Engineer: This site on acetone carboxylase mixes aromatic rings with long, positively charged side chains. How does an antibody Fv cover the greasy surfaces while giving the charges polar partners?

Target: MTAPVCSRAGCRDAATWLVRWRNPRIHSADRRKVWSACDAHVGYLRDYLAARDFPVEVVAYESGVAS

Starting Fv: VH: EVKLVESGGGLVKLGGSLKLSCAASGFTFSSYAMSWVRQTPEKRLELVAAINHNGGKTYYPDTVKGLFTISRDNAKNTLYLQMSRLKSEDTALYYCTRNEGKSILVQIFDYWGQGTSVTVSS VL: DIVLTQSTSSLSASLGDRVTITCRASQDVDIFLSWYQQRPDGTVKLLIYYAILLQSGVPSRFSGSGSGTDYSLTITNLEQEDIATYFCQQDFGGENPTFGGGTKLEIK

This is the structural model for those sequences.
């Protein structure tokens, strides 16, 4: 029912996106860590992870779909 | 072989200005974001400015925003910090640091200089 | 701002000892946490990044652990050159990067 909260520090907005990522120096290729993001911060959070050369994928958050 | 050497510190009066420099060698300077981190007399470490590899993006915490300006000259392999309207709380040891990567979004400081001391006197 | 608390400000140990220094974050930092060594002469080195990764050139007797809000730096087989102050630091989620207050290690 309730959407997760945006993962940007200090943000309380409901998320409309999932940001899937991993740190390839620590996590296996099968590992998917997930951050949630509002429209205002999804680009920033993706760029934050990509700047570290982490594999990152953004998908739309849909109620009732696996996160 | 990475070397960062700060200079330009000293004694400065309240309300005064000072410009710090950091000479970089042993790496491709234009490929890395750089930062200034200070250590207060209470030994607390604080980021005060960061700049991306080409100078196109900067970051300042609210405590120094509008008062400090970070800049770089990639042709001279030099990082700068211009400080203005100095206050007693700006007294600190100022370290030049290299960020791990080209972006200020990565705040991992993988090499540090020896620091240059700034004392703001009343 | 994310506050990092190093609850022990000063710590004494003997040569050859194993010590653990802790860092607690005011919120989950998802292993976006680094450890630095500051020697008495003021020189600073990165030891650990992403909570567990050892920086090149750092002896393997240094290690990091933790997740969420609780992180630790462990030093085994203490040597004289390990006299230093150790700081944790976070850069999580676009927040202003902050440092812990430091833990001063002395060899008795």
């Amino acid at each position: 029912m309730t959407a997760p909260v945006c993962s940007r520090a200090g943000c309380r907005d409901a998320a409309t996106w999932l940001v899937r990522w991993r740190n390839p120096r620590i996590h296996s290729a099968d590992r998917r860590k997930v951050w949630s993001a509002c429209d205002a911060h999804v680009g920033y959070l993706r760029d934050y992870l990509a700047a570290r050369d982490f594999p990152v994928e953004v998908v739309a958050y849909e109620s009732g779909v696996a996160s | 072989e990475v070397k960062l050497v700060e200079s330009g510190g000293g004694l400065v009066k309240l309300g005064g200005s000072l410009k710090l420099s950091c000479a970089a060698s042993g790496f491709t300077f234009s490929s890395y974001a750089m930062s200034w981190v200070r250590q207060t007399p209470e030994k607390r470490l604080e980021l005060v400015a960061a700049i991306n590899h080409n100078g196109g993006k900067t970051y300042y915490p609210d405590t120094v925003k509008g008062l400090f300006t970070i800049s770089r000259d990639n042709a001279k392999n030099t990082l700068y910090l211009q400080m203005s309207r100095l206050k007693s709380e700006d007294t600190a040891l100022y370290y030049c640091t290299r960020n791990e990567g080209k972006s200020i979004l990565v705040q991992i400081f993988d090499y540090w200089g020896q620091g240059t001391s700034v004392t703001v006197s009343s | 701002d994310i506050v990092l608390t190093q609850s022990t400000s000063s710590l004494s140990a003997s040569l050859g000892d194993r010590v653990t220094i802790t860092c607690r974050a005011s919120q989950d930092v998802d292993i976006f946490l680094s450890w630095y060594q500051q020697r008495p002469d003021g020189t600073v080195k990165l030891l650990i990044y992403y909570a567990i990764l050892l920086q090149s050139g750092v002896p393997s007797r240094f290690s990091g652990s933790g997740s969420g809000t609780d992180y630790s730096l462990t030093i085994t087989n203490l040597e004289q050159e390990d006299i230093a102050t150790y700081f944790c630091q976070q850069d999580f989620g676009g927040e202003n990067p902050t440092f812990g207050g430091g833990t001063k290690l002395e060899i008795k």

Analyst: Every structure and binding effect here is computed, not measured. Numbering is sequential along each chain, and residues without a heavy-chain or light-chain label are the target's. Initially, heavy-chain L105 lies against the helix bearing Y44 and Y48, light-chain F32 nestles among W21, W35, Y48 and F54, and light-chain D91 pairs with R52.

Engineer: Is light-chain G93I+G94E, in CDR-L3, tolerated without loss of affinity?

Analyst: Yes, predicted affinity is about unchanged. The isoleucine adds packing against R8, W35 and L45, while the glutamate only grazes the target. The extra contact brings no net gain, so the starting design remains the incumbent.

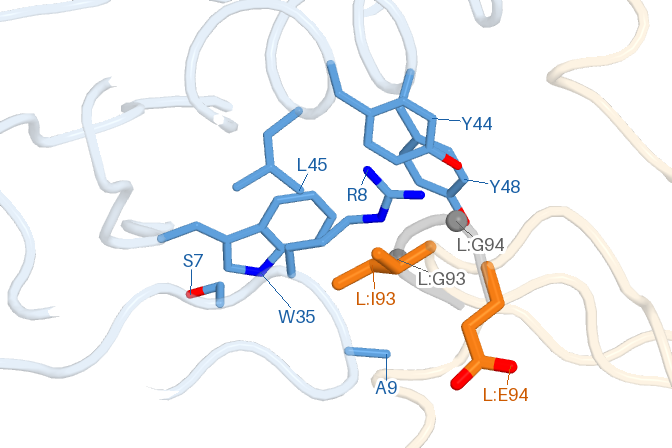
Light-chain G93I+G94E near target R8, W35 and L45, with old side chains gray, new ones orange and target residues blue. Throughout, dashed lines are the polar contacts of just the one model drawn; the text goes by what most predictions agree on, which may be fewer bonds.

Engineer: Would heavy-chain E100L plus light-chain D91E bind any differently?

Analyst: Yes, more strongly in the prediction, and this variant becomes the incumbent. Heavy-chain 100, in CDR-H3, has no lasting target contact either way. Light-chain E91 keeps the salt bridge to R52 and its backbone hydrogen bond to Y48, while light-chain I31 gains packing on W21 and I26. The longer acid may fit better, but neither substitution can be credited alone.

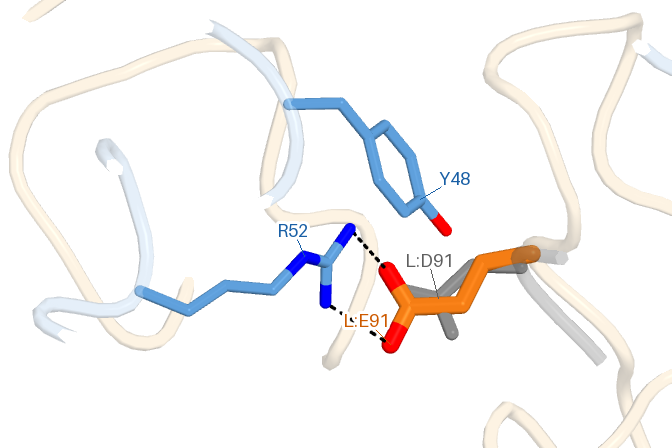
Light-chain D91E beside target Y48 and R52.

Engineer: How would light-chain F92Y change engagement?

Analyst: It leaves modelled engagement about the same. The ring still rests on W35 and its new hydroxyl bonds to the backbone of S7, but contact with A9 goes. The incumbent stays.

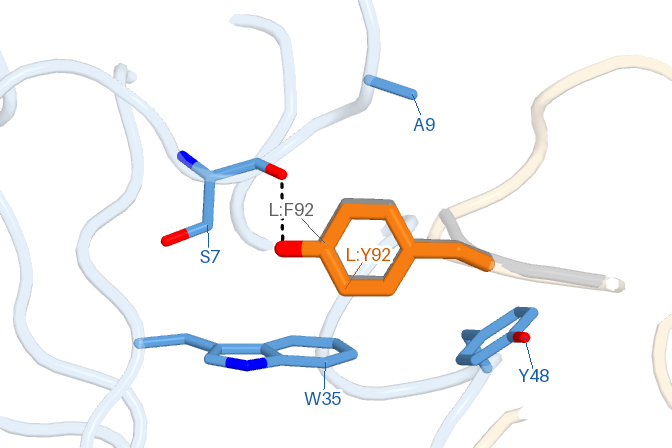
Light-chain F92Y near target S7, A9 and W35.

Engineer: What happens to binding with light-chain G93A?

Analyst: It is predicted to improve, and the substitution is carried forward. Glycine offered a backbone hydrogen bond to R8. Alanine bonds backbone to backbone with A9 and packs against W35, Y44 and Y48, so its methyl plausibly fills a small aromatic hollow.

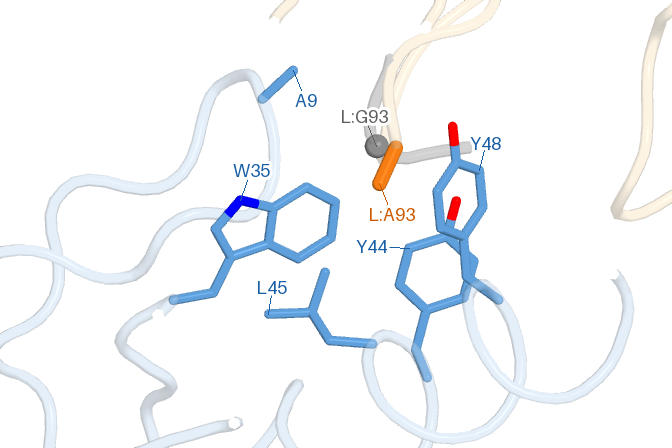
Light-chain G93A among target A9, W35, Y44 and Y48.

Engineer: Is heavy-chain L105R plus light-chain E91Y likely to strengthen binding?

Analyst: No, predicted binding is far weaker, and the incumbent stands. The variant has no reliable placement, so its contacts are unknown. It replaces both the leucine covering the helix and the acid paired with R52.

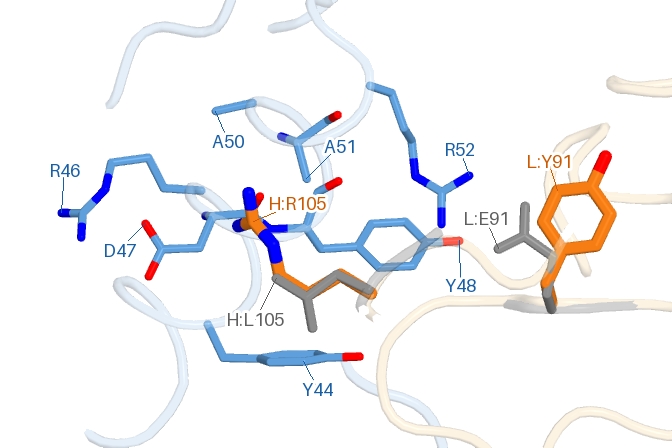
Heavy-chain L105R and light-chain E91Y overlaid on the incumbent's pose, near target Y44, Y48 and R52.

Engineer: What does light-chain E91Y alone do to affinity?

Analyst: It lowers predicted affinity, so the glutamate stays. The backbone bond to Y48 survives, but neutral tyrosine cannot form the salt bridge to R52, and heavy-chain V106 stops packing on that arginine. Charge pairing appears to matter here.

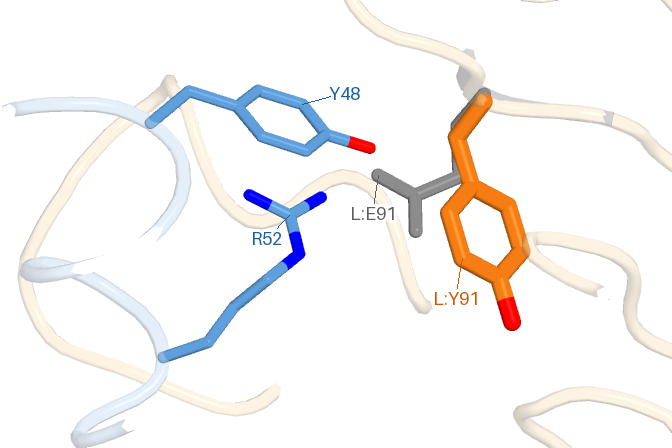
Light-chain E91Y beside target Y48 and R52.

Engineer: Is light-chain Y50I, in CDR-L2, tolerated?

Analyst: No, predicted affinity falls sharply, and the tyrosine stays. Isoleucine still touches F54 but loses both the hydrogen bond and the packing with R52. A hydroxyl-bearing ring probably suits an arginine beside an aromatic in a way that plain hydrocarbon cannot.

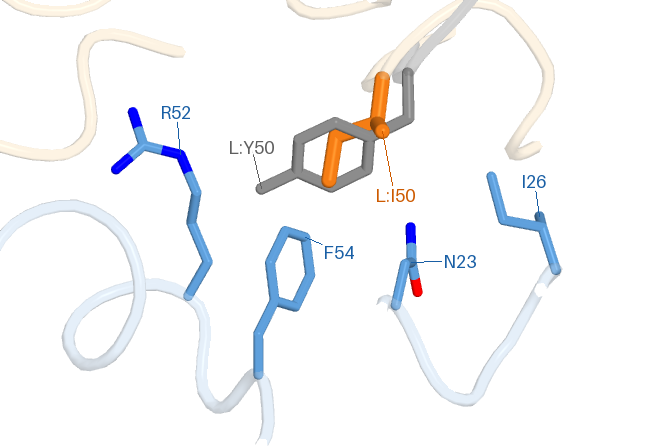
Light-chain Y50I beside target R52 and F54.

Engineer: Would light-chain A93F bind any differently from the incumbent?

Analyst: Yes, more weakly in the model, so alanine stays. Phenylalanine keeps the A9 backbone bond and reaches S7, R8 and L45, but gives up W35. It may be too large for the hollow that a methyl fits, despite touching more of the target.

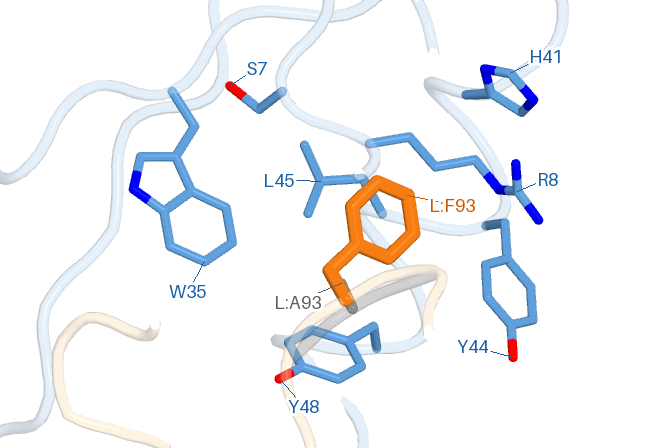
Light-chain A93F among target S7, R8, W35, Y44 and L45.

Engineer: How would heavy-chain L105R plus light-chain F92Y change engagement?

Analyst: Predicted engagement is essentially unchanged, as is the incumbent. The tyrosine again bonds to S7. The arginine loses Y44 and A51 but keeps D47, Y48 and the backbone bond to R52, its long stem perhaps standing in for leucine. So this arginine need not be damaging.

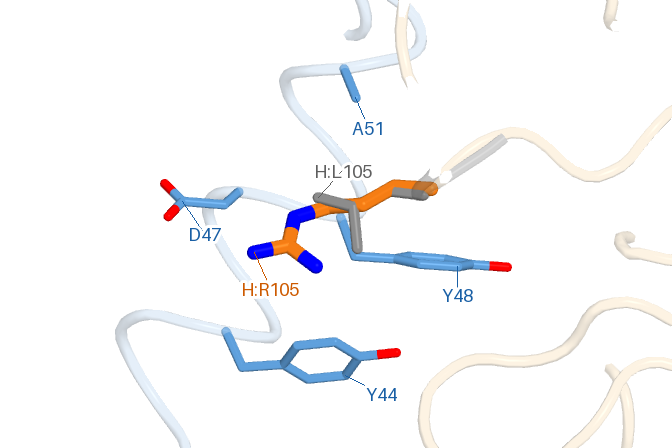
Heavy-chain L105R against target Y44, D47, Y48 and A51.

Engineer: What happens with heavy-chain S103M plus light-chain D30T?

Analyst: Computed binding gets weaker, and neither is kept. In CDR-H3, methionine packs on A51, which serine only brushed. In CDR-L1, threonine retains W21 but loses the salt bridge to K33, and neighbouring light-chain I31 loses packing. The missing charge is a plausible cause, though it is not isolated.

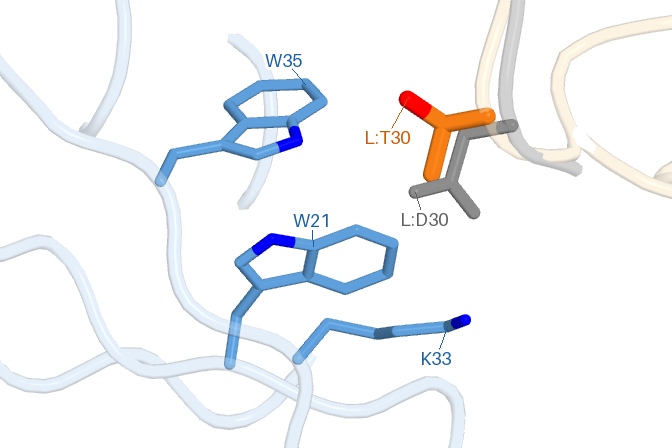
Light-chain D30T near target W21, K33 and W35.

Engineer: Is light-chain I31V+Y49F likely to strengthen binding?

Analyst: No, the prediction is neutral and the incumbent holds. Valine merely grazes I26, where isoleucine packed against W21, N23, I26 and F54. At framework position 49, phenylalanine trades a hydrogen bond to R25 for packing on it. Neither original interaction looks essential.

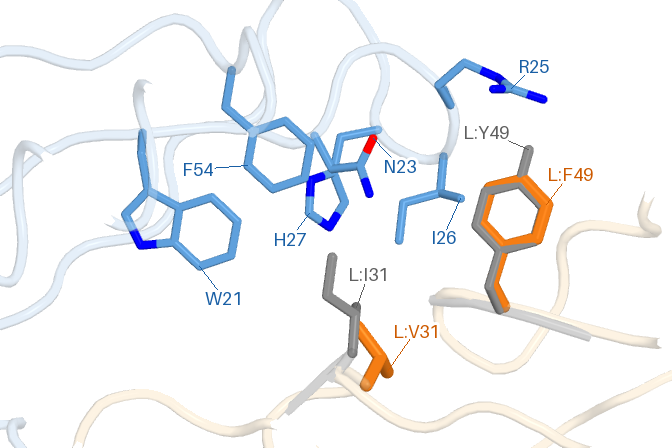
Light-chain I31V+Y49F near target W21, N23, R25, I26 and F54.

Engineer: What does heavy-chain L105W plus light-chain F32V do to affinity?

Analyst: It greatly lowers predicted affinity, with no dependable pose, so the incumbent stays. Valine may leave the aromatic cluster around light-chain 32 underfilled, and tryptophan may crowd the helix, but their effects cannot be separated.

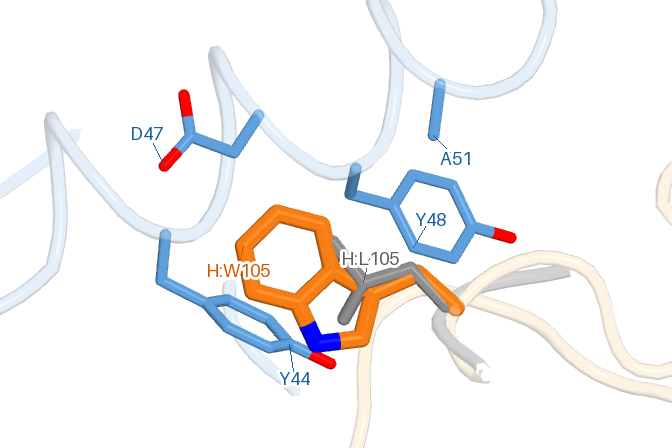
Heavy-chain L105W near target Y44, D47, Y48 and A51.

Engineer: Is light-chain F32R+Y50N tolerated?

Analyst: No, predicted affinity drops steeply and the pair is dropped. The binding arrangement is again uncertain. Both rings that met R52 and F54 are gone, and a new positive charge near R52 would probably be unfavorable.

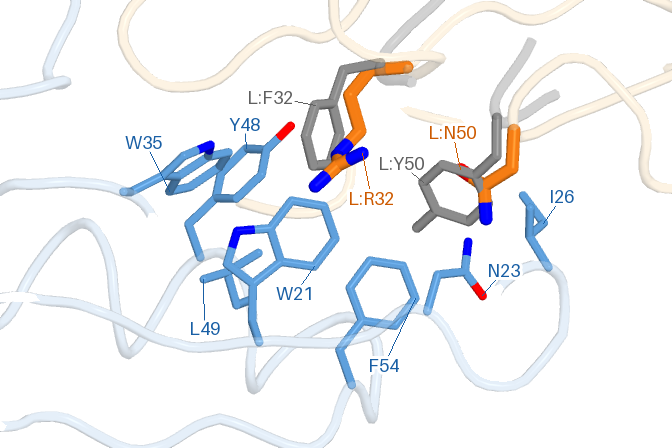
Light-chain F32R+Y50N near target W21, W35, Y48 and F54.

Engineer: Would light-chain I31Y+F92M bind any differently?

Analyst: Yes, much more weakly by prediction, so neither is adopted. Tyrosine retains only I26 from isoleucine's contacts, methionine keeps W35 but loses A9, and light-chain Y50 stops packing on R52. Excess bulk at light-chain 31 or the missing ring at light-chain 92 could be responsible.

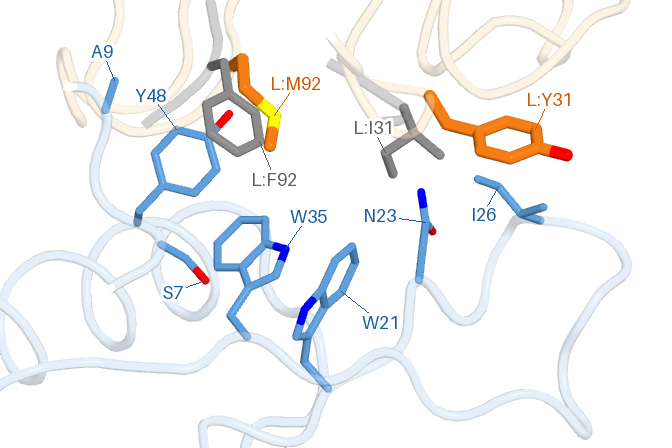
Light-chain I31Y+F92M near target A9, W21, I26 and W35.

Engineer: How would heavy-chain L105R plus light-chain G94N change engagement?

Analyst: It weakens modelled engagement, leaving the incumbent in place. The arginine keeps Y44 and Y48 but loses D47 and A51. Asparagine preserves the backbone bond to Y44 and adds A9, yet light-chain A93 comes off Y44 and Y48. Since the arginine was tolerated in another pairing, I suspect that replacing glycine distorts the loop.

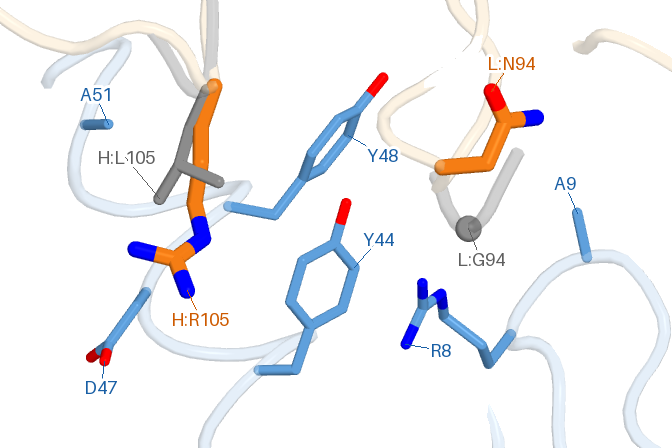
Heavy-chain L105R and light-chain G94N near target A9, Y44, D47 and Y48.

Engineer: What happens with light-chain I31G+E95D?

Analyst: Predicted binding improves, making this the incumbent. Glycine gives up all of isoleucine's packing, and the shorter acid in CDR-L3 only skims A9, where glutamate packed. Light-chain D30 exchanges packing on W21 for a hydrogen bond to W35, but that bond also appears in weaker variants. The contacts do not explain the gain, and neither substitution is isolated.

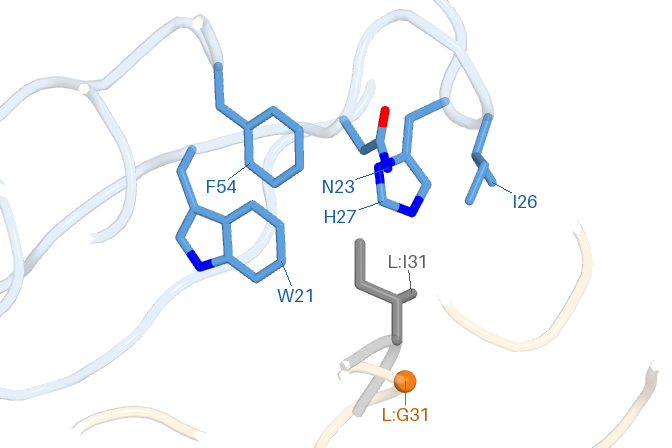
Light-chain I31G near target W21, N23, I26 and F54.

Engineer: Which design is best overall?

Analyst: That one, combining heavy-chain E100L with light-chain I31G+D91E+G93A+E95D. It is predicted to bind far better than the start, with a confidently modelled interface.

Final Fv: VH: EVKLVESGGGLVKLGGSLKLSCAASGFTFSSYAMSWVRQTPEKRLELVAAINHNGGKTYYPDTVKGLFTISRDNAKNTLYLQMSRLKSEDTALYYCTRNLGKSILVQIFDYWGQGTSVTVSS VL: DIVLTQSTSSLSASLGDRVTITCRASQDVDGFLSWYQQRPDGTVKLLIYYAILLQSGVPSRFSGSGSGTDYSLTITNLEQEDIATYFCQQEFAGDNPTFGGGTKLEIK

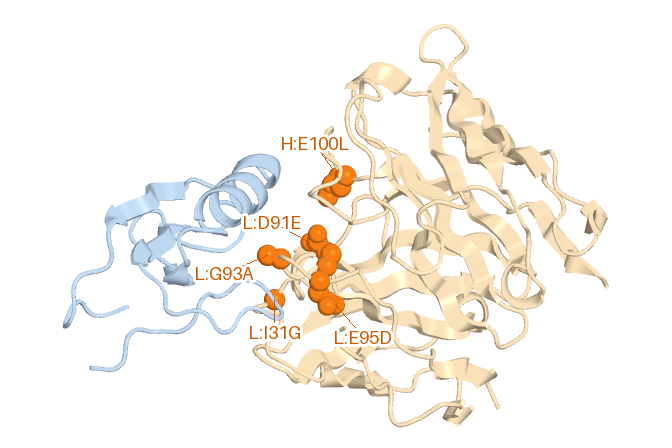
The final complex, with the target pale blue, the binder pale orange and side chains that differ from the start as orange spheres.

Engineer: What does this target want from a binder?

Analyst: The predictions favor surrounding R52 with an acid at light-chain 91 and a tyrosine at light-chain 50, the positions where single substitutions show a clear cost. They favor alanine at light-chain 93, against W35, Y44 and Y48. Less directly, they support phenylalanine at light-chain 32 in the aromatic cluster, aspartate at light-chain 30 for K33, and glycine at light-chain 94. Heavy-chain L105 and V106 cover the helix, although arginine can replace the leucine. Light-chain 92 accepts phenylalanine or tyrosine, and light-chain 31 can be small.

The predictions argue against removing the partners of R52, stripping the central rings, or putting large aromatics at light-chain 93 and possibly 31. Extra contact alone does not make for better predicted binding here.